Nanobody substitutions at a loop-rich surface of alkylmercury lyase

The nanobody covers a patch made mostly of loops on alkylmercury lyase from the Bacteroidota/Chlorobiota group. Exposed backbone and nonpolar side chains lie among charged residues, with a helix at the edge. All structures and binding changes here come from computation, not experiment.

Target sequence: MEKIKIEFQYFENCPNHEAMRQNLIEAIKGIENKIELTEVKVENEEVARRVSFRGSPTILINGKDLIDMPAPENPKLACRFYPGGIPSPEEIRERILG

Starting nanobody: QVQLQESGGGLVQAGGSLRLSCAASGRNSNFYLMGWFRQAPGKEREFVAAVRRTRGRTYYADSVKGRFTISRDNAKNTVFLQMNSLKPEDTAVYYCAGGFGQVDSSGNLIDTYWGKGTQVTVSS

Backbone model:
Amino acid sequence: MEKIKIEFQYFENCPNHEAMRQNLIEAIKGIENKIELTEVKVENEEVARRVSFRGSPTILINGKDLIDMPAPENPKLACRFYPGGIPSPEEIRERILG
Amino acid sequence: QVQLQESGGGLVQAGGSLRLSCAASGRNSNFYLMGWFRQAPGKEREFVAAVRRTRGRTYYADSVKGRFTISRDNAKNTVFLQMNSLKPEDTAVYYCAGGFGQVDSSGNLIDTYWGKGTQVTVSS
Repeated sequence: MEKIKIEFQYFENCPNHEAMRQNLIEAIKGIENKIELTEVKVENEEVARRVSFRGSPTILINGKDLIDMPAPENPKLACRFYPGGIPSPEEIRERILG
Repeated sequence: QVQLQESGGGLVQAGGSLRLSCAASGRNSNFYLMGWFRQAPGKEREFVAAVRRTRGRTYYADSVKGRFTISRDNAKNTVFLQMNSLKPEDTAVYYCAGGFGQVDSSGNLIDTYWGKGTQVTVSS
């Protein structure tokens, strides 16, 4: 069967991407064989436009944003504000397993 | 020409309740995130609560969890903050906000729209 596609997008000058990466690693623990994980380093405005960047960090699950943020009209090189903090491993796993 | 209009602020005794409202109007005012920030004298503006347009998910600062409830009426493009068990520490100007999903590298909110603010004063 096809694997669940997860894309992790980040800009290295923004905070929280390492913490979010660790949350994602914990969330897929025990189901790694069902996951196709891709990282995208968003280094400039051209890459940001190409991936419709919502800001760093972003997790897409089968092309859908972890917390349902729509693709921005004018993607730009930006950091992302997560109200209440970045998603927990448990929240990420719930969105993966549906 | 987005316009955010707060109402419901005032003076209340500690332990009391207030309900804030914020109506959004104008082109492009159907924000993915709407919510409340507050600023006490001599302090930085801080996040209080947010609600998403989709599925009604809510988010709270730790200092208000269990006491404040945010809700959203998408048909009226209006967000509400029910504030219960108020404390003197909750005294601040409360600002309605829309759009605050992104920050610059210094942590300043970008692409964010603000109301003029409404004063909440909690007396002991």

Residues are numbered sequentially along each chain, without an antibody numbering scheme. At the start, CDR1 and CDR2 meet the target's Ile67 to Pro70 stretch, CDR3 runs along target Lys76 to Phe81, and several nanobody side chains gather around target Phe81 and Pro83. Each candidate is built on the running best and compared with it.

1. F100E+Q102Y+S105A changes CDR3, where Phe100 packs on target Phe81, Gln102 touches target Ala78 and hydrogen-bonds to the Arg54 backbone, and Ser105 grazes target Cys79. Predicted affinity increases, making this the running best. Tyr102 bonds to the target's Phe53 backbone and lies against Arg54, Gly55, Lys76 and Ala78, while Glu100 and Ala105 make only light contact. The broad, hydroxyl-tipped ring is a plausible source of the gain, though it is not tested alone.

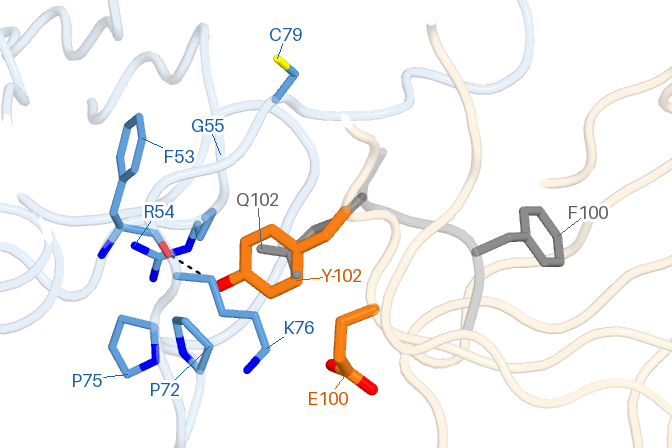
Q102Y and F100E near target Phe53, Arg54, Gly55 and Lys76, with old side chains gray, new ones orange and target residues blue. In every panel, a dashed line is a polar contact in that particular model; the discussion ignores those that don't recur across predictions.

2. R52I replaces a CDR2 arginine that packs on target Ile67, bonds to its backbone and forms a salt bridge with target Asp68. Predicted affinity is essentially unchanged, and Arg52 stays. Ile52 hardly reaches either residue, while framework Phe37 and Phe47 pick up contacts with target Phe81 and Gly84. Either that packing compensates, or the arginine's polar contacts are worth little overall.

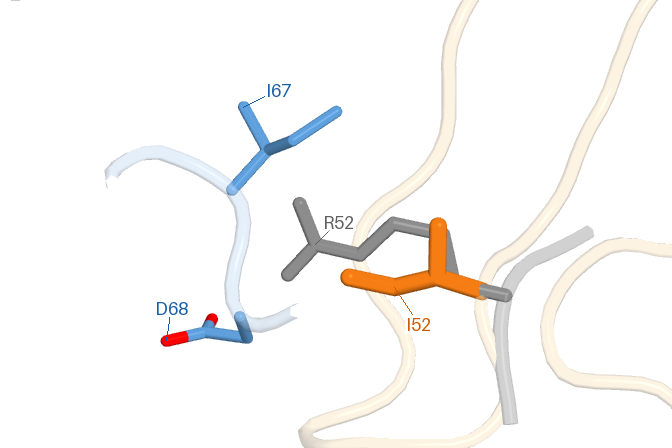
R52I beside target Ile67 and Asp68.

3. L33Q+R57S+L109T alters Leu33, which rests on target Pro83, Arg57, which pairs with target Glu91, and Leu109, which packs on target Phe81. Predicted affinity decreases sharply. Gln33 still meets Pro83, but Ser57 and Thr109 have no stable contact. Losing a salt bridge and making the cover over two nonpolar rings more polar could both contribute.

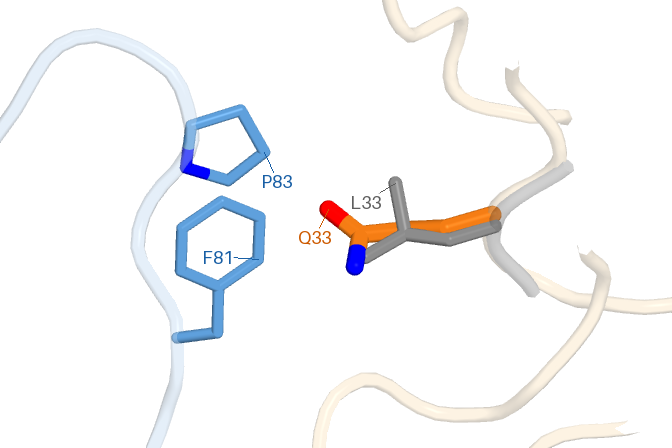
L33Q with target Phe81 and Pro83.

4. Y102E+V103Y+A105F changes Tyr102 on the target's Phe53 to Gly55 loop, Val103 along target Cys79 to Phe81, and Ala105, which brushes target Asn13, Pro15 and Cys79. The result is a decrease in predicted affinity. Both new aromatics find additional target residues to pack on, but Glu102 touches only Arg54 and Met69 and loses the Phe53 hydrogen bond. Extra bulk nearby apparently does not make up for the missing tyrosine, or is itself unhelpful.

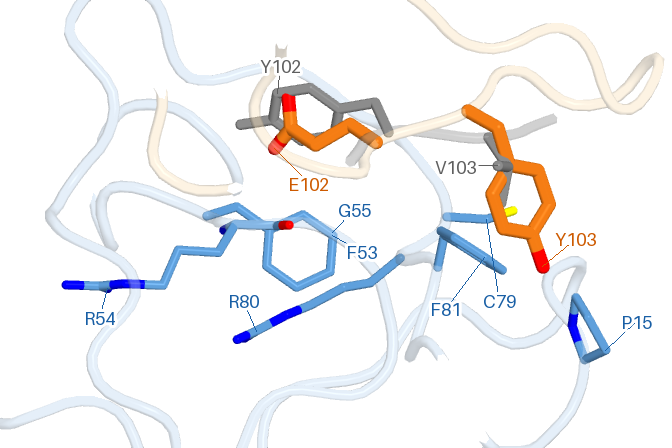
Y102E and V103Y among target Phe53 to Gly55, Pro15 and Cys79 to Phe81.

5. Y32L replaces a CDR1 tyrosine that bonds to the target's Ile67 backbone and packs on Asp68, Met69 and Pro70. Predicted affinity holds about level, so the running best stands. Leu32 keeps only Met69, and Arg52 swaps its salt bridge for a bond to the target's Asp68 backbone. The tyrosine's hydrogen bond therefore seems dispensable.

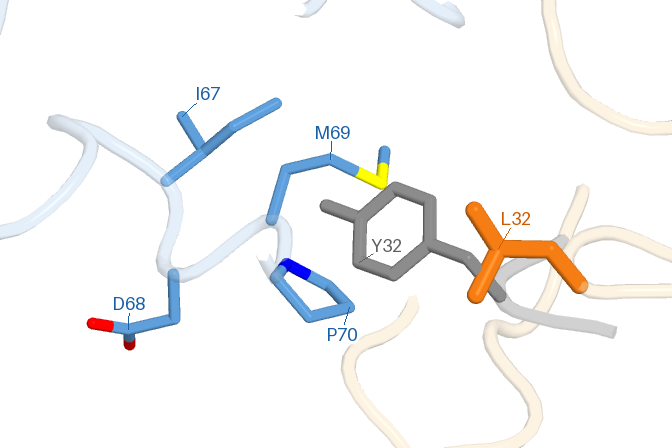
Y32L against target Ile67 to Pro70.

6. L33G+Y59F+Y102W changes two residues resting on target Pro83, Leu33 and Tyr59, along with Tyr102 at the target's Phe53 loop. There is a large decrease in predicted affinity. No reliable bound arrangement emerges, so contacts cannot explain it. Chemically, the substitutions remove the leucine side chain and two hydroxyls while enlarging the ring at 102.

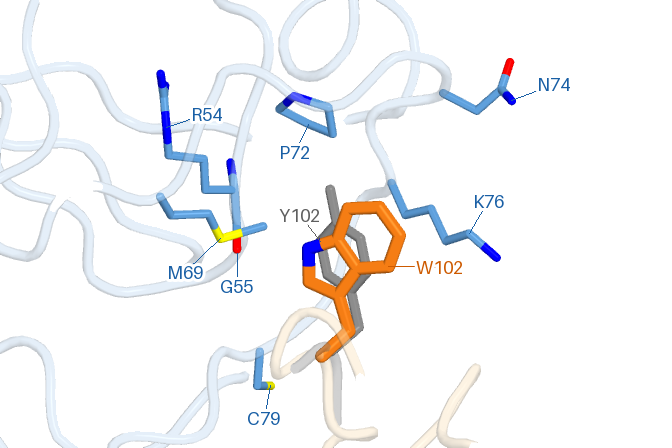
Y102W near target Arg54, Gly55, Pro72 and Lys76.

7. L33I+Y59H+I110F again changes Leu33 and Tyr59 on target Pro83, plus Ile110, which only skims target Ala78. Predicted affinity decreases steeply. Yet Ile33 and His59 keep Pro83, His59 adds a bond to its backbone, and Phe110 packs on target Lys76 and Ala78. Arg52 loses its salt bridge, but that went without penalty in candidates 2 and 5, so the contacts leave this drop unexplained.

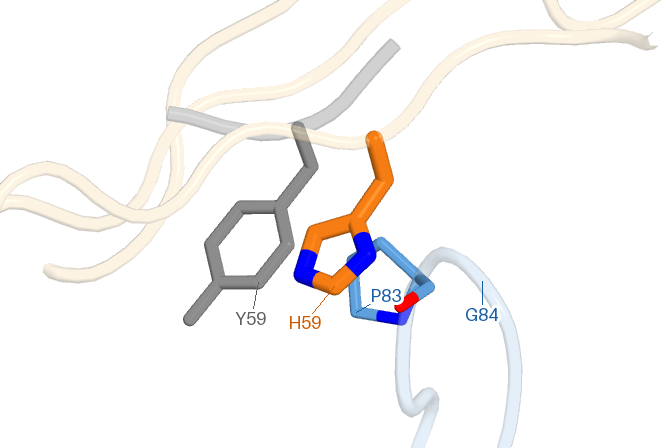
Y59H beside target Pro83 and Gly84.

8. N28T+Y32F+T54V involves Asn28, which has no lasting target contact, Tyr32 on the target's Ile67 to Pro70 stretch, and Thr54, which bonds to the target's Asp68 backbone. Predicted affinity increases, and all three are carried forward. Thr28 remains off the interface, Phe32 packs along the whole stretch, and Val54 packs on Asp68. Two hydrogen bonds give way to nonpolar contact, suggesting that this stretch rewards packing, though the individual contributions are unknown.

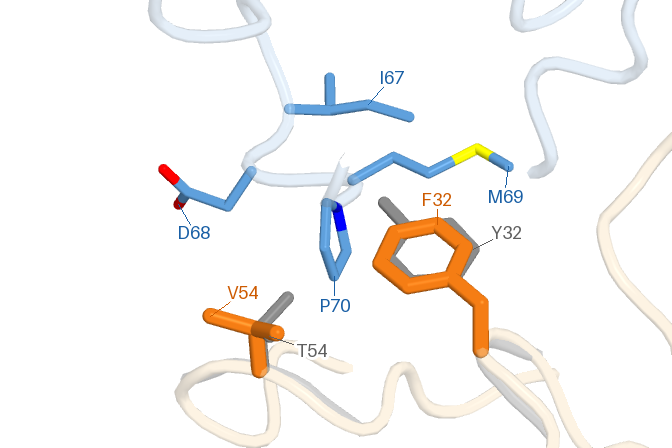
Y32F and T54V along target Ile67 to Pro70.

9. G101S+Y102D+L109S alters Gly101, which shares a backbone hydrogen bond with target Phe81, Leu109, which packs on that residue, and Tyr102, which spans target Arg54, Gly55, Lys76 and Ala78. A large decrease in predicted affinity follows. The candidate cannot be placed on the target with confidence. Stripping two large packing groups while restricting a flexible glycine may undermine CDR3.

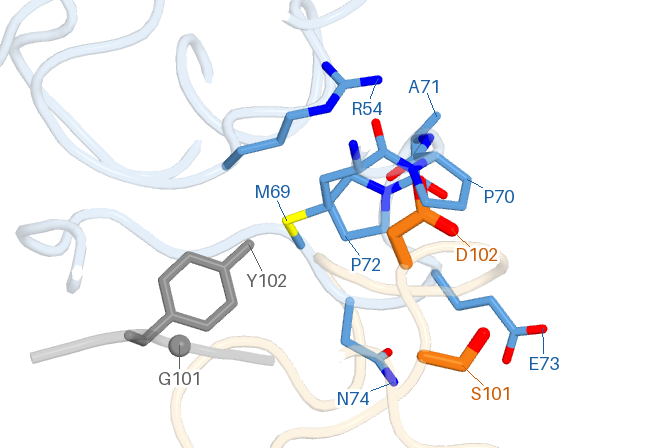
Y102D and G101S, overlaid on the running best's pose, near target Arg54 and Met69 to Asn74.

10. V103S replaces a valine that packs on target Cys79, Arg80 and Phe81 and makes a backbone hydrogen bond with Cys79. Predicted affinity increases, and Ser103 joins the running best. The serine keeps the backbone bond and gives up the packing, while framework Phe37 gains contact with target Phe81. The main chain probably does the useful work here, and a small, neutral side chain may let it settle more comfortably.

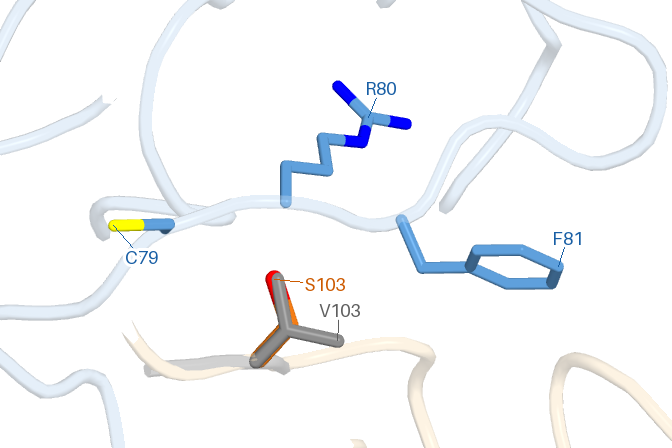
V103S next to target Cys79, Arg80 and Phe81.

11. F32N+S103L+A105S changes Phe32 on target Ile67 to Pro70, Ser103 at the target's Cys79 backbone, and Ala105, lightly touching target Asn13, Pro15 and Cys79. Predicted affinity decreases. Asn32 retains only Met69 and Pro70, Leu103 restores valine-like packing, and Ser105 remains marginal. Polarity at 32 and renewed bulk at 103 are both plausible costs.

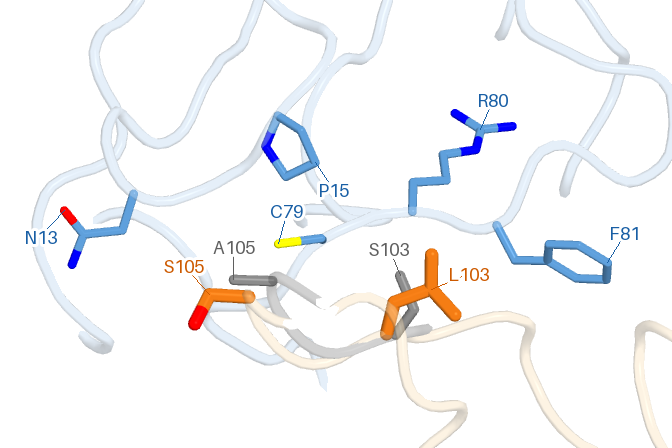
S103L and A105S near target Asn13, Pro15 and Cys79 to Phe81.

12. E100F+G101I+S103D alters Glu100, now packed on target Met69, and Gly101 and Ser103, whose backbones bond to target Phe81 and Cys79 respectively. Predicted affinity decreases greatly. Phe100 adds target Pro70 and Asp103 keeps its bond, but Ile101 loses the Phe81 bond and Tyr102 loses its bond to target Phe53. A branched side chain in place of glycine may distort the loop.

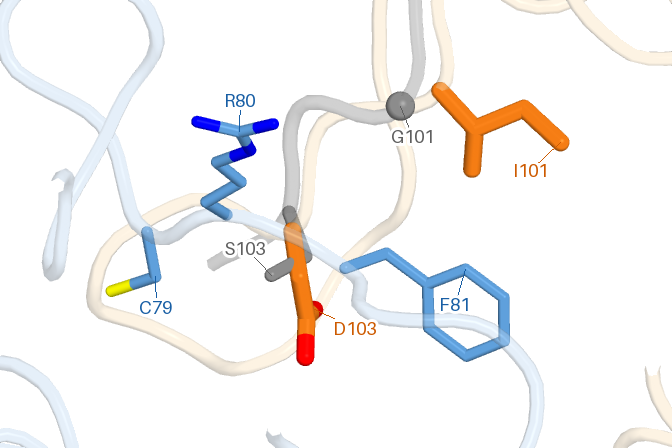
S103D and G101I along target Cys79 to Phe81.

13. F32Y+R52L+Y102Q changes Phe32 and Arg52, which both contact target Ile67 and Asp68, and Tyr102 on the target's Phe53 loop. This combination decreases predicted affinity. Tyr32 regains its hydrogen bond, Leu52 touches only Ile67, and Gln102 is left with target Ala78 and the Arg54 backbone. Since isoleucine at 52 was tolerated, the reversions at 32 and 102 are the likelier causes.

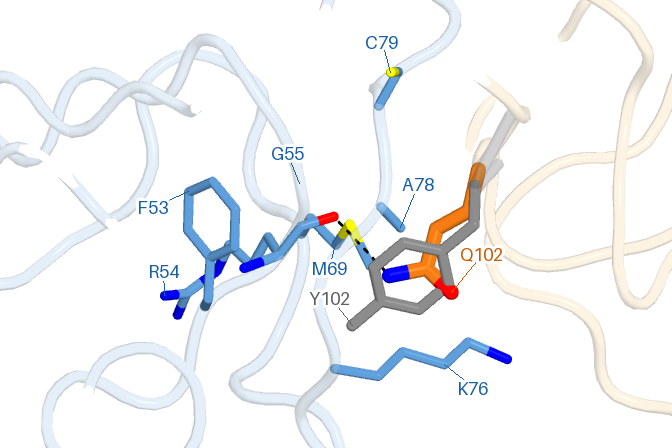
Y102Q with target Phe53 to Gly55, Lys76 and Ala78.

14. R52H+Y59L+I110V replaces Arg52 at target Ile67 and Asp68, Tyr59 on target Pro83, and Ile110 at the fringe of target Ala78. Predicted affinity shows a large decrease. His52 keeps only Ile67, Leu59 still meets Pro83, and Val110 has no steady contact. Framework Phe47 also leaves target Phe81, and Tyr102 loses target Phe53 and Gly55, hinting at a shift across the interface.

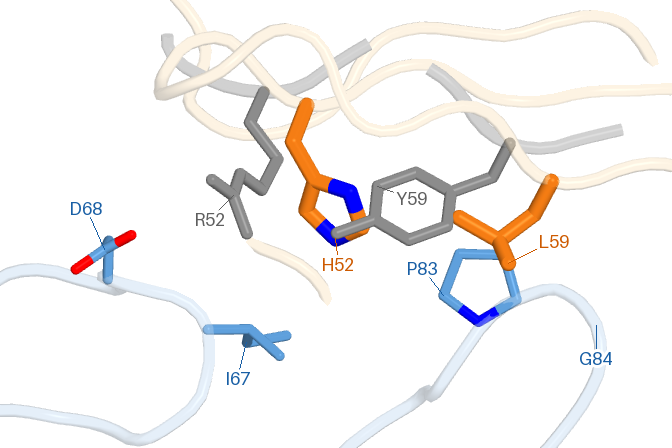
R52H and Y59L with target Ile67, Asp68, Pro83 and Gly84.

15. L33D+A50M+Y102W changes Leu33 and Ala50, both against target Pro83, and Tyr102, bonded to the target's Phe53 backbone. The decrease in predicted affinity is large. Asp33 scarcely touches Pro83, Met50 still packs on it, and Trp102 reaches target Pro72 and Pro75 but lacks the hydrogen bond. A charge beside the nonpolar proline is probably costly, and the wider ring does not rescue the candidate.

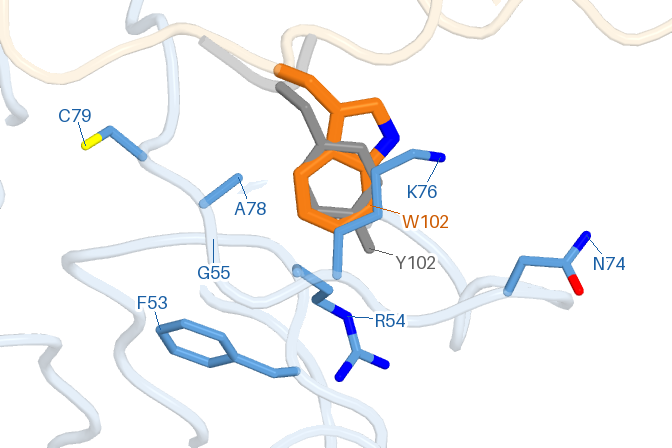
Y102W among target Phe53 to Gly55, Asn74, Lys76 and Ala78.

16. R55D+Y59A+Y102L replaces Arg55, now paired with target Asp68, Tyr59 on target Pro83, and Tyr102 between the target's Phe53 and Lys76 loops. Predicted affinity decreases. Asp55 gains a salt bridge with target Arg95 but sits near the like-charged Asp68. Ala59 still touches Pro83, and Leu102 keeps only target Lys76 and Ala78. Charge repulsion and losing the link between the loops may both matter.

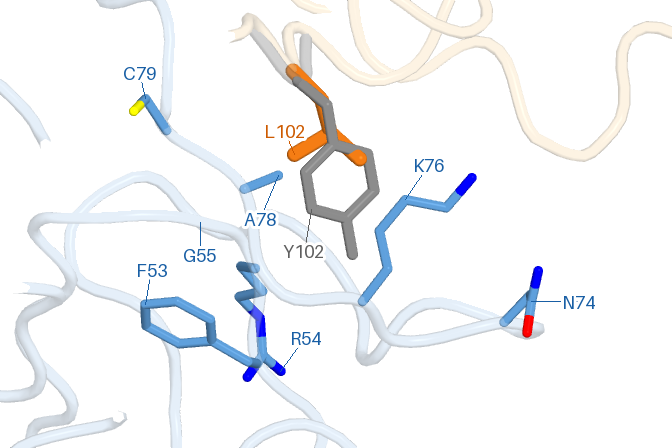
Y102L near target Phe53 to Gly55, Lys76 and Ala78.

17. F32H+Y59N+G101F alters Phe32 on target Ile67 to Pro70, Tyr59 on target Pro83, and Gly101 at the target's Phe81 backbone. Here predicted affinity decreases. Phe101 keeps the backbone bond and packs on Phe81 and Pro83, and Asn59 still meets Pro83, but His32 loses Ile67 and Pro70. Arg52 and Tyr102 also lose their bonds to target backbone, so the added ring may disturb its neighbors.

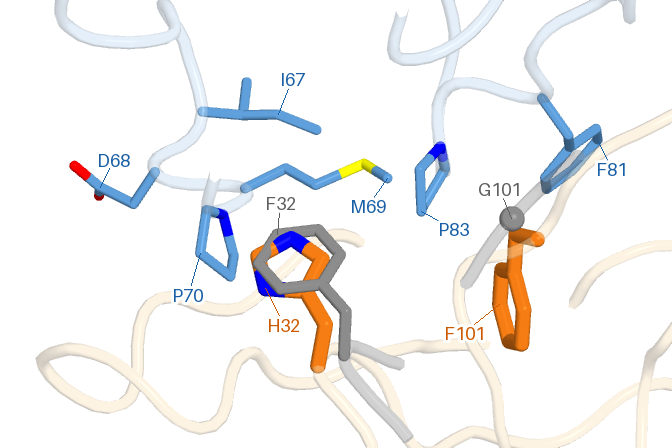
F32H and G101F with target Ile67 to Pro70, Phe81 and Pro83.

The best design overall is candidate 10, carrying N28T+Y32F+T54V+F100E+Q102Y+V103S+S105A. Its predicted affinity is far higher than the starting nanobody's, and its interface is modelled with confidence.

Final nanobody: QVQLQESGGGLVQAGGSLRLSCAASGRTSNFFLMGWFRQAPGKEREFVAAVRRVRGRTYYADSVKGRFTISRDNAKNTVFLQMNSLKPEDTAVYYCAGGEGYSDASGNLIDTYWGKGTQVTVSS

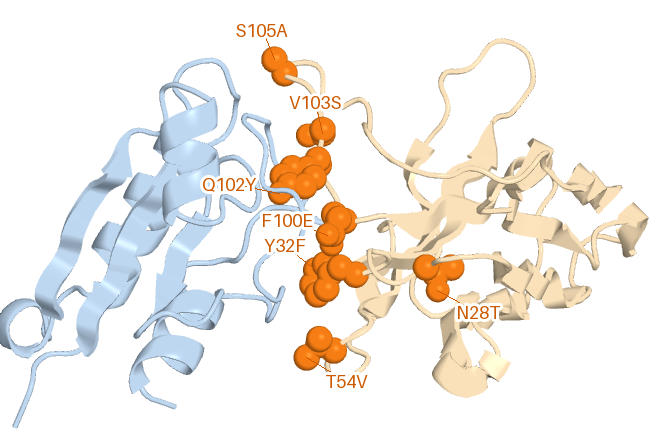
The final complex, with the target pale blue, the nanobody pale orange and side chains that differ from the start as orange spheres.

In CDR3, the predictions favor backbone pairing with target Phe81 and Cys79, made by glycine at 101 and a small, neutral serine at 103. Between them they favor Tyr102, whose ring spans two target loops and whose hydroxyl can reach the Phe53 backbone. Every candidate replacing that tyrosine fares worse, although each carries other substitutions too.

Around target Phe81 and Pro83, the predictions favor keeping the largely nonpolar cover of nanobody Leu33, Phe37, Phe47, Ala50, Tyr59 and Leu109. Even conservative changes at 33 and 59 appear only in poorer combinations. Along target Ile67 to Pro70, they favor packing by Phe32 and Val54, with Glu100 resting on target Met69. The final model also pairs nanobody Arg52 and Arg55 with target Asp68, Arg57 with target Glu91, and Asp111 with target Lys76, though Arg52 can give way to isoleucine with little predicted change.

The predictions argue against polar or charged replacements over the target's Phe81 and Pro83, bulk at nanobody positions 101 and 103, and adding contacts for their own sake. Several candidates that gain contacts lose predicted affinity, while V103S sheds packing and gains it.